The surface that this binder covers, on a putative pterin-4-alpha-carbinolamine dehydratase from Gammaproteobacteria, consists mainly of a helix and the edge of a neighbouring strand. The helix offers aromatic and aliphatic side chains, while the strand offers backbone groups for hydrogen bonding. The binder is a 90-residue miniprotein. None of its variants has been made or assayed, and every structure and binding effect described here is a computed prediction.

Target sequence: MNMPTLQLTAEQLAQALDTLNKTKGGWSLQDDKLSKQYKFSDFQHAFGFMTICALYCEKVNHHPEWSNVYNRVNVQLTTHDAAGISDKDVALAQQMDDIFTMLAH

Starting binder sequence: MSRDELLALVHAVARRFAAPDDVNPEEDAKLLLSLTKAVLSDPNVNVRLDGYRAIGRAIVDETGDPNPRIEVTKTPDGKSFAARIYWLGQ

In silico complex, binder last:
């Protein structure tokens, strides 16, 4: 492990937010973490979303701070060894939005 | 299709989705959701809870190490569920 993950600069983070929010929206900064709440029609869709995302998280070795009750999933993304938001968080945010879109129908 | 057969499919599709060479990840994601729905068709809330827990165990079995821990509980009003997915030993 000789290539540490680097925190995004303020300009990079602003651009990433703009890009993420042009497709599905709902991403913001809360407590210096990339944050979104997903809402589904019921628990089975919320659970399906989380389990599919969990399989992706294992594939890329990066994981959200998240919680679920019934049809809502609250997500916060940060990279602890970068002490902030990194490209890994942006990539996971985009993938979670893609999974959400796949499951919408 | 029996519950055991549906859970075997959950295992197979989860393994395929997790693999870096999955050629149809969108279709596998949709299939996983469909299989979840099929396992959970029972009108009894406790049978559905057991089904979610069985699906969670199947997903954990098909991830690498470290893997998620998946816990499902009933909401306090008994009408729905809450899930915790978290990772040990990262």
């Amino acid at each position: 492990m000789n290539m540490p993950t680097l925190q995004l600069t303020a300009e990079q983070l602003a651009q990433a937010l703009d890009t993420l929010n042009k497709t599905k929206g709902g991403w913001s900064l809360q407590d210096d973490k990339l944050s979104k709440q997903y809402k589904f029609s019921d628990f089975q869709h919320a659970f399906g979303f989380m389990t599919i995302c969990a399989l992706y998280c294992e594939k890329v070795n990066h994981h959200p701070e998240w919680s679920n009750v019934y049809n809502r999933v609250n997500v916060q993304l940060t990279t602890h060894d970068a002490a902030g938001i990194s490209d890994k968080d942006v990539a996971l945010a985009q993938q979670m939005d893609d999974i959400f879109t796949m499951l919408a129908h | 299709m029996s519950r055991d057969e549906l859970l075997a499919l959950v295992h197979a599709v989860a393994r395929r989705f997790a693999a870096p060479d999955d050629v149809n990840p969108e279709e596998d994601a949709k299939l996983l959701l469909s299989l979840t729905k099929a396992v959970l068709s029972d009108p009894n809330v406790n049978v559905r809870l057991d089904g979610y827990r069985a699906i969670g165990r199947a997903i954990v079995d098909e991830t690498g190490d470290p893997n998620p821990r998946i816990e499902v509980t009933k909401t306090p009003d008994g009408k729905s569920f809450a899930a915790r997915i978290y990772w040990l030993g990262q």

Three binder helices lie against the target helix that runs from F43 to K59, and the second also reaches target M102 and L103. The binder's first strand meets target F43, F47 and E58, and its second runs alongside target W66 to Y70. Each step makes one substitution in the template, meaning the best binder so far, and is judged against it.

The first step, L33V in the second helix, is predicted to be severely damaging. Leucine rests against target H45 and L103, whereas the valine variant cannot be placed reliably on the target. Valine is shorter and less at home in a helix, so lost reach or a less stable helix could be responsible.

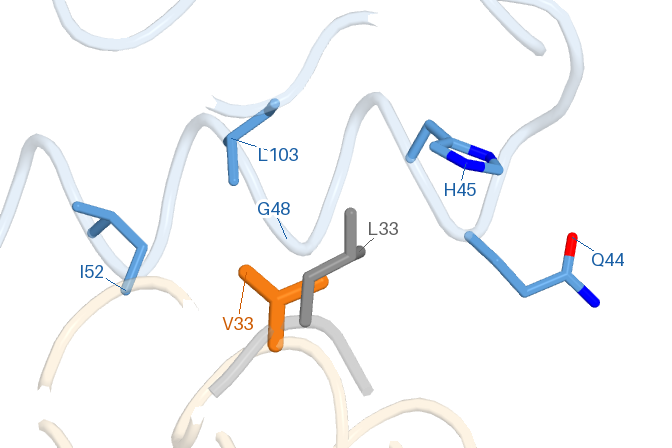
L33V beside target H45, I52 and L103, with the old side chain in gray, the new one in orange and target residues in blue. Each close-up shows one of several predicted models, with close polar atoms joined by dashes; the text counts only contacts that most of the models share.

Q90Y, at the binder's C terminus, is expected to do great damage. Glutamine lies against target H63, but tyrosine finds no lasting partner. Although binder A83 gains a backbone pairing with target N68, binder I85 loses target T51, and binder W87 loses target A54 and C57. The terminal ring seems to disturb the seating of the second strand.

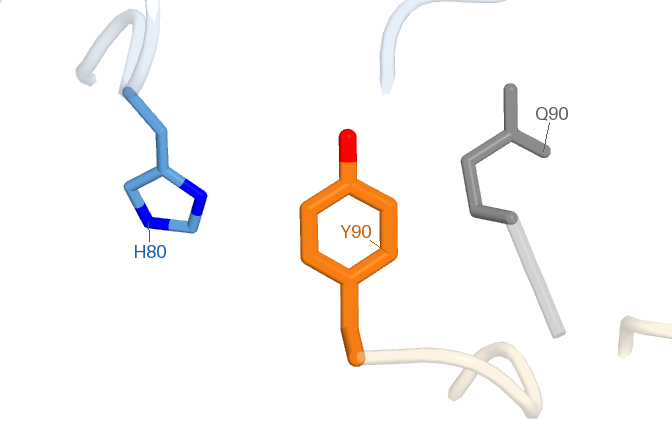
Q90Y near target H80, with the old binder superimposed on the new pose.

In the second strand, A83L is predicted to be highly damaging. Alanine tucks its methyl group against target F43 and F47 while its backbone hydrogen-bonds to target N68. With leucine, no dependable binding arrangement emerges. A strand held this close to the target probably leaves little room for a larger side chain.

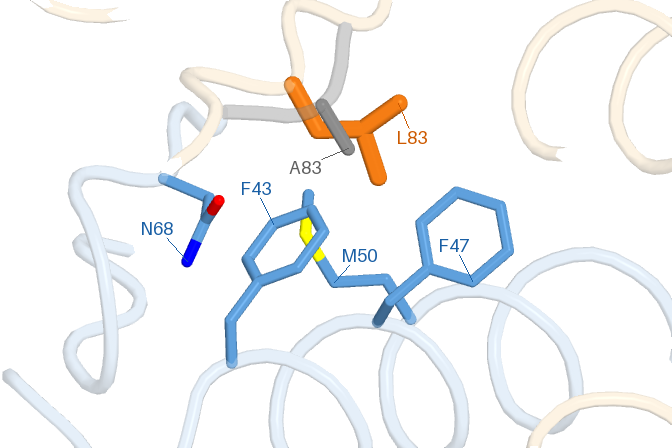
A83L among target F43, F47, M50 and N68.

Heavy damage is predicted for I70Q, in the first strand. Isoleucine presses on the ring of target F47, and once it is replaced the binder's position becomes uncertain. Burying an amide without hydrogen-bond partners is costly, which may be why glutamine serves poorly here.

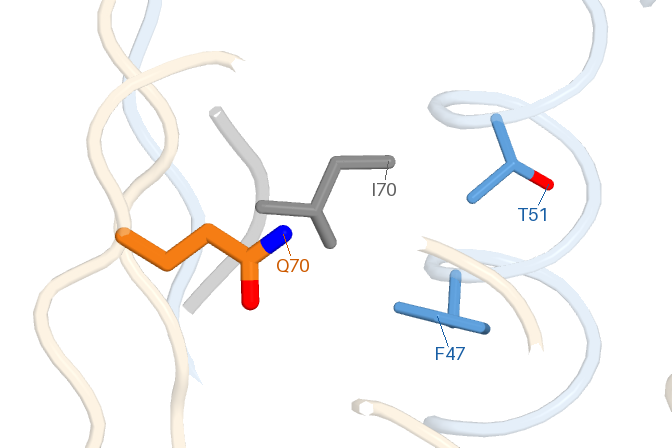
I70Q with target F47 and T51, the variant overlaid on the earlier design's pose.

The loop substitution S80D is predicted to be advantageous. Serine and aspartate both lie against target Y70, and the only change elsewhere is the loss of a hydrogen bond from binder W87 to target H63. These contacts do not explain the gain, though aspartate might favor the turn leading into the second strand. D80 is carried forward in the new template.

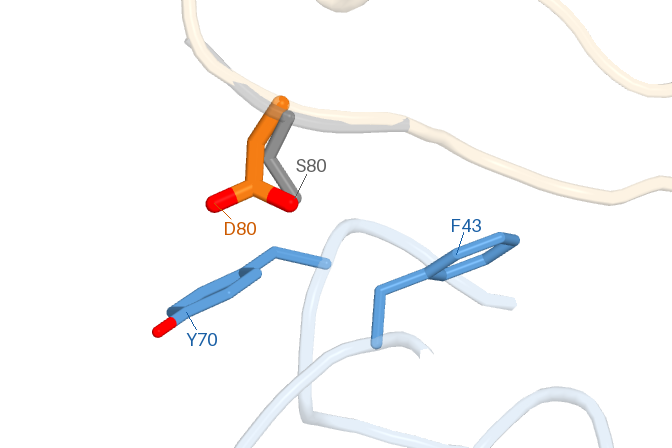
S80D next to target F43 and Y70.

Y52W, in the third helix, is computed to be very damaging. Tyrosine touches target F43, Q44 and F47, but the tryptophan variant yields no trustworthy complex. Its double ring is plausibly too bulky to fit beside the two phenylalanines, however well it matches their chemistry.

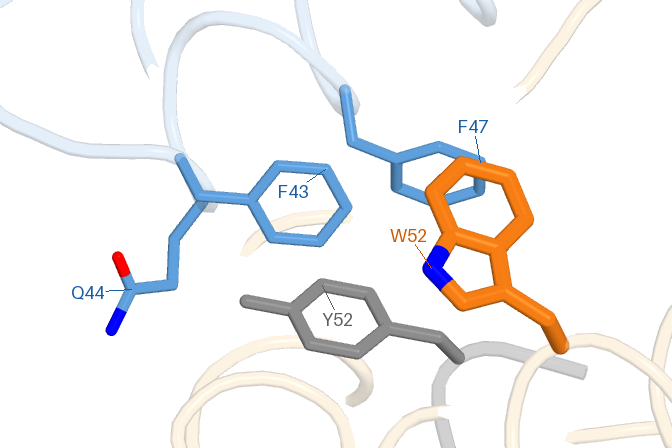
Y52W facing target F43, Q44 and F47.

With T75F, in the loop between the strands, the predicted effect is strongly damaging. Threonine only grazes target V69, and phenylalanine makes fuller contact with it, while binder L33 loses target H45. This exchange hardly accounts for so large a penalty, but it shows that added hydrophobic contact need not improve a design.

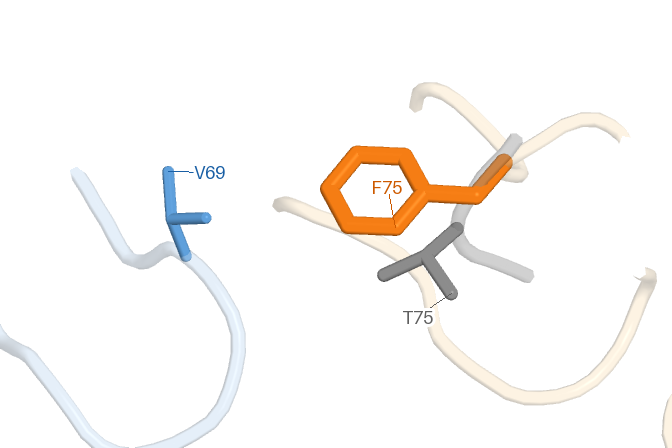
T75F alongside target V69.

V72N, in the first strand, is predicted to be severely damaging. Valine sits against target F43 and F47, and with asparagine the binder has no well-defined placement. The two side chains are similar in size, so the likely difficulty is a polar amide facing nonpolar rings, perhaps compounded by asparagine's weaker preference for strands.

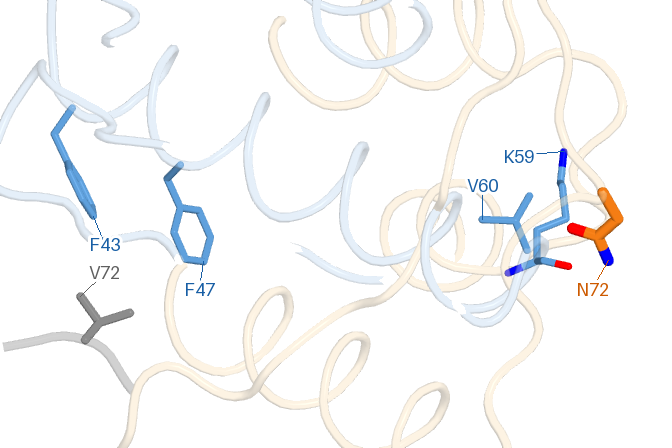
V72N overlaid on the earlier design's pose, with target F43, F47, K59 and V60.

Shortening a second-strand side chain through I85V is expected to be highly damaging. Isoleucine fits among target M50, T51 and W66, and its backbone hydrogen-bonds to that tryptophan. Valine gives no credible bound structure. Because it keeps the branching and nonpolar character, the result suggests that the one missing carbon matters for filling this site.

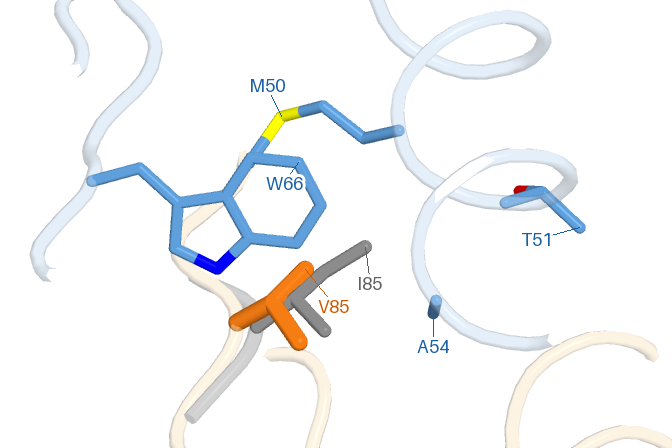
I85V amid target M50, T51, A54 and W66.

For I59Q, in the third helix, the prediction is one of major damage. Isoleucine covers target T51 and L55, whereas the glutamine variant cannot be positioned with any assurance. Glutamine is comfortable in helices, so the loss of a nonpolar partner for the middle of the target helix is the more probable cause.

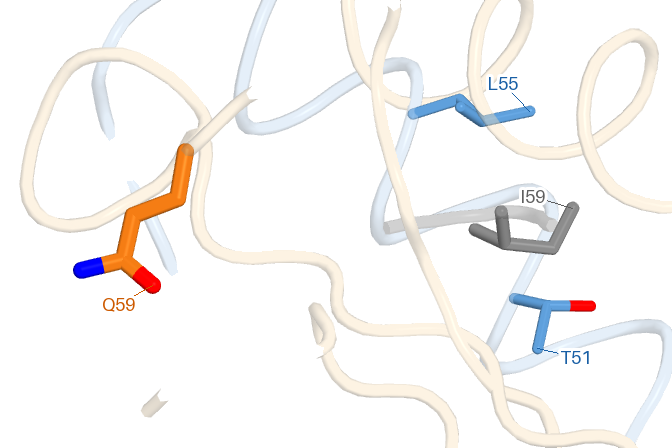
I59Q opposite target T51 and L55, with the variant superimposed on the earlier design's pose.

G56W, about a turn earlier in the same helix, is predicted to be very damaging. Glycine scarcely meets target F47, while tryptophan contacts both it and target A54. Binder T36 and L40 also reach target F47, and binder A83 gains a backbone pairing with target N68. In exchange, binder L32, Y52 and I70 lose target I52, Q44 and F47, respectively. The large ring appears to act as a wedge that displaces established packing.

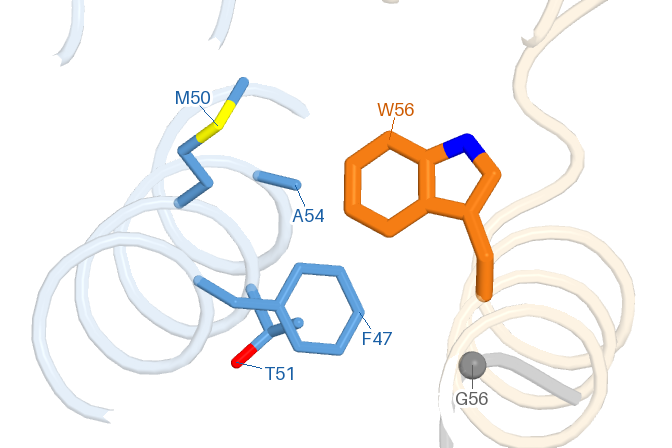
G56W with target F47, M50, T51 and A54.

In the second helix, A29M is predicted to be damaging, though less drastically. Both side chains touch target I52. With methionine, however, binder F17 loses its backbone hydrogen bond to target K59, and target H45 loses both its contact with binder L33 and a hydrogen bond from binder K37. The longer side chain may nudge the binder's helices out of place.

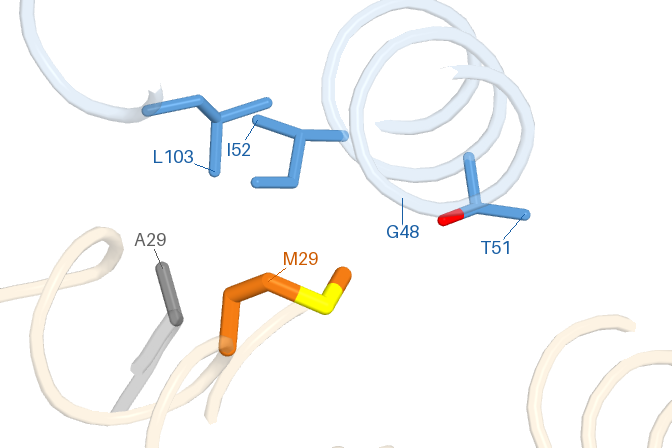
A29M near target G48, T51, I52 and L103, with the old binder aligned to the new pose.

Severe damage is expected from I85H. Histidine keeps target M50 and reaches target F47, but gives up isoleucine's contacts with target T51 and W66, including the backbone hydrogen bond. Binder T75 picks up target Y70, yet binder F81 loses its backbone pairing with that residue, and binder W87 leaves target C57. Taken with the valine result, this suggests that isoleucine's size and aliphatic shape help keep the strands aligned.

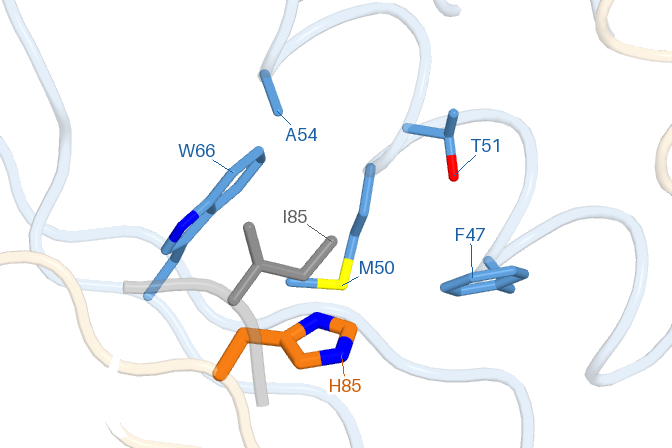
I85H among target F47, M50, T51, A54 and W66.

A83H is computed to be strongly damaging. Alanine's close fit against target F43 and F47 gives way to a complex too uncertain to interpret. Histidine and leucine differ in chemistry but both are much larger than alanine, which points to crowding as their shared problem.

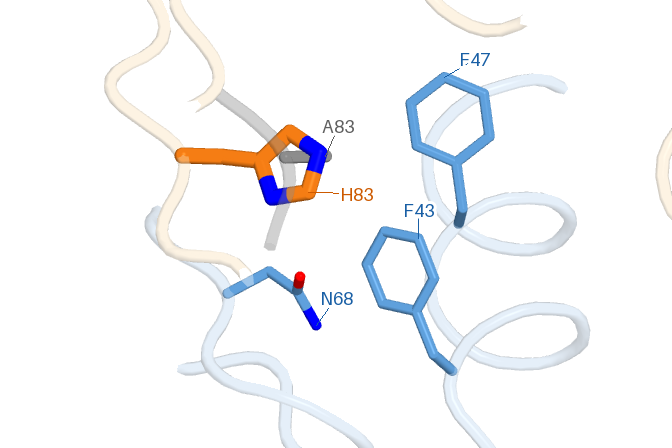
A83H beside target F43, F47 and N68.

Y52A, which removes a ring from the third helix, is predicted to be advantageous. Where tyrosine lies against target F43, Q44 and F47, alanine only brushes the two phenylalanines, and binder L40 now settles on target F43 and Q44. The gain comes even though binder K37 loses its hydrogen bond to target H45 and binder V72 loses target F43. Given the tryptophan result, less bulk at position 52 probably lets the second helix approach more closely. A52 joins D80 in the template.

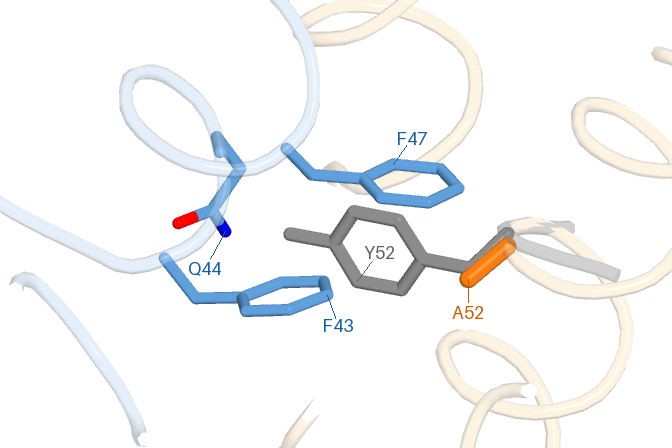
Y52A facing target F43, Q44 and F47.

On this template, L33F is predicted to be highly damaging. Phenylalanine retains leucine's contacts with target H45 and L103 and adds target G48. Around it the interface shifts: binder A29 trades target I52 for M102, binder I85 trades target T51 for A54, and binder A83 gains packing against target N68. Since valine also fares badly, the site seems to suit leucine's particular length and shape.

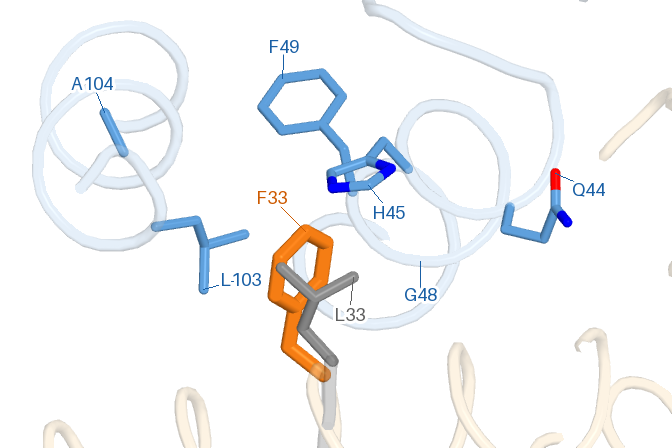
L33F surrounded by target H45, G48, F49 and L103.

The expected effect of A83E is severely damaging. Glutamate loses alanine's hold on target F43 and F47 and the backbone hydrogen bond to target N68, merely skimming target S67 and N68. Binder A52 gains target F47, but binder V72, I85 and W87 part from target F47, T51 and C57, respectively. Excess size is again the likely fault, with a charge beside aromatic rings as a possible further cost.

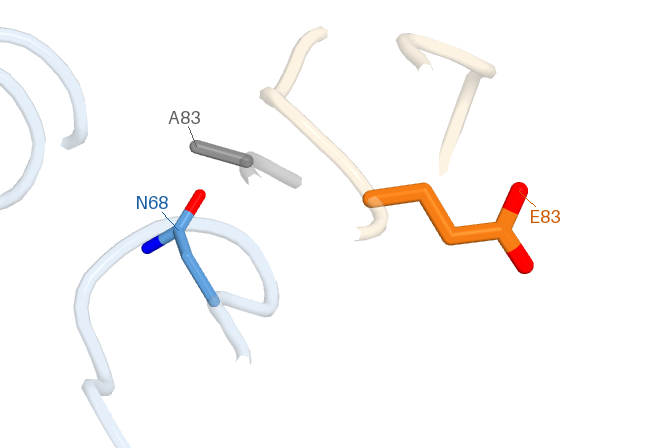
A83E near target N68, with the old binder overlaid on the new pose.

F81L, at the start of the second strand, is predicted to be tolerated, leaving binding essentially unchanged. Like phenylalanine, leucine contacts target F43 and pairs through its backbone with target Y70, while binder A52 gains contact with target F47. An aromatic ring is apparently unnecessary as long as a nonpolar side chain and the strand pairing remain. With no clear benefit from the substitution, the template keeps F81.

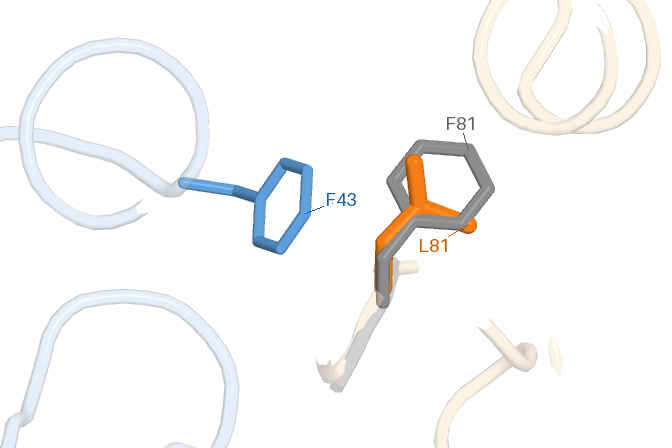
F81L next to target F43.

The best design of the series carries S80D and Y52A. Its interface is modelled with confidence, and it is predicted to be far better than the starting binder.

Final binder sequence: MSRDELLALVHAVARRFAAPDDVNPEEDAKLLLSLTKAVLSDPNVNVRLDGARAIGRAIVDETGDPNPRIEVTKTPDGKDFAARIYWLGQ

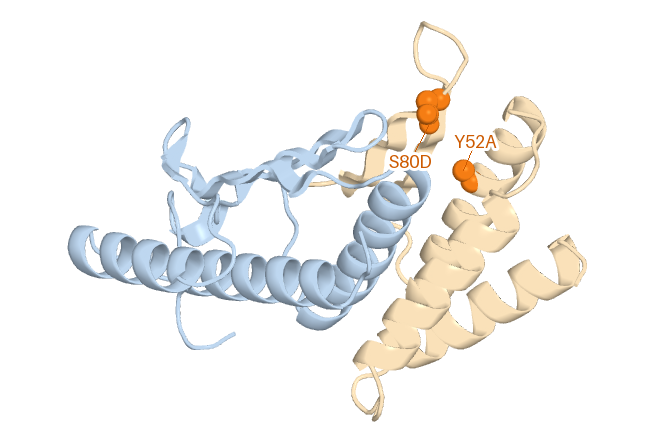
The whole final complex, with the target in pale blue, the binder in pale orange and the side chains introduced by S80D and Y52A as orange spheres.

The predictions favor a binder that covers the target helix with closely fitted nonpolar side chains: I70 and V72 against target F47, I59 over target T51 and L55, and L33 against target H45 and L103. Along the target's strand edge, they favor backbone hydrogen bonds from binder positions 81, 83 and 85, with phenylalanine or leucine at 81, alanine at 83 and isoleucine at 85. Binder F17 and W87 also contact the target broadly, although no substitution probes them. Alanine is preferred at binder position 52, where it appears to make way for L40, and aspartate is preferred to serine at 80.

The same predictions argue against polar amides at binder positions 59, 70 and 72, against trading leucine 33 or isoleucine 85 for valine or a ring, and against added bulk at 29, 52, 56, 75, 83 and 90. On this surface, they reward side chains that let the helices and the paired strand sit close to the target together.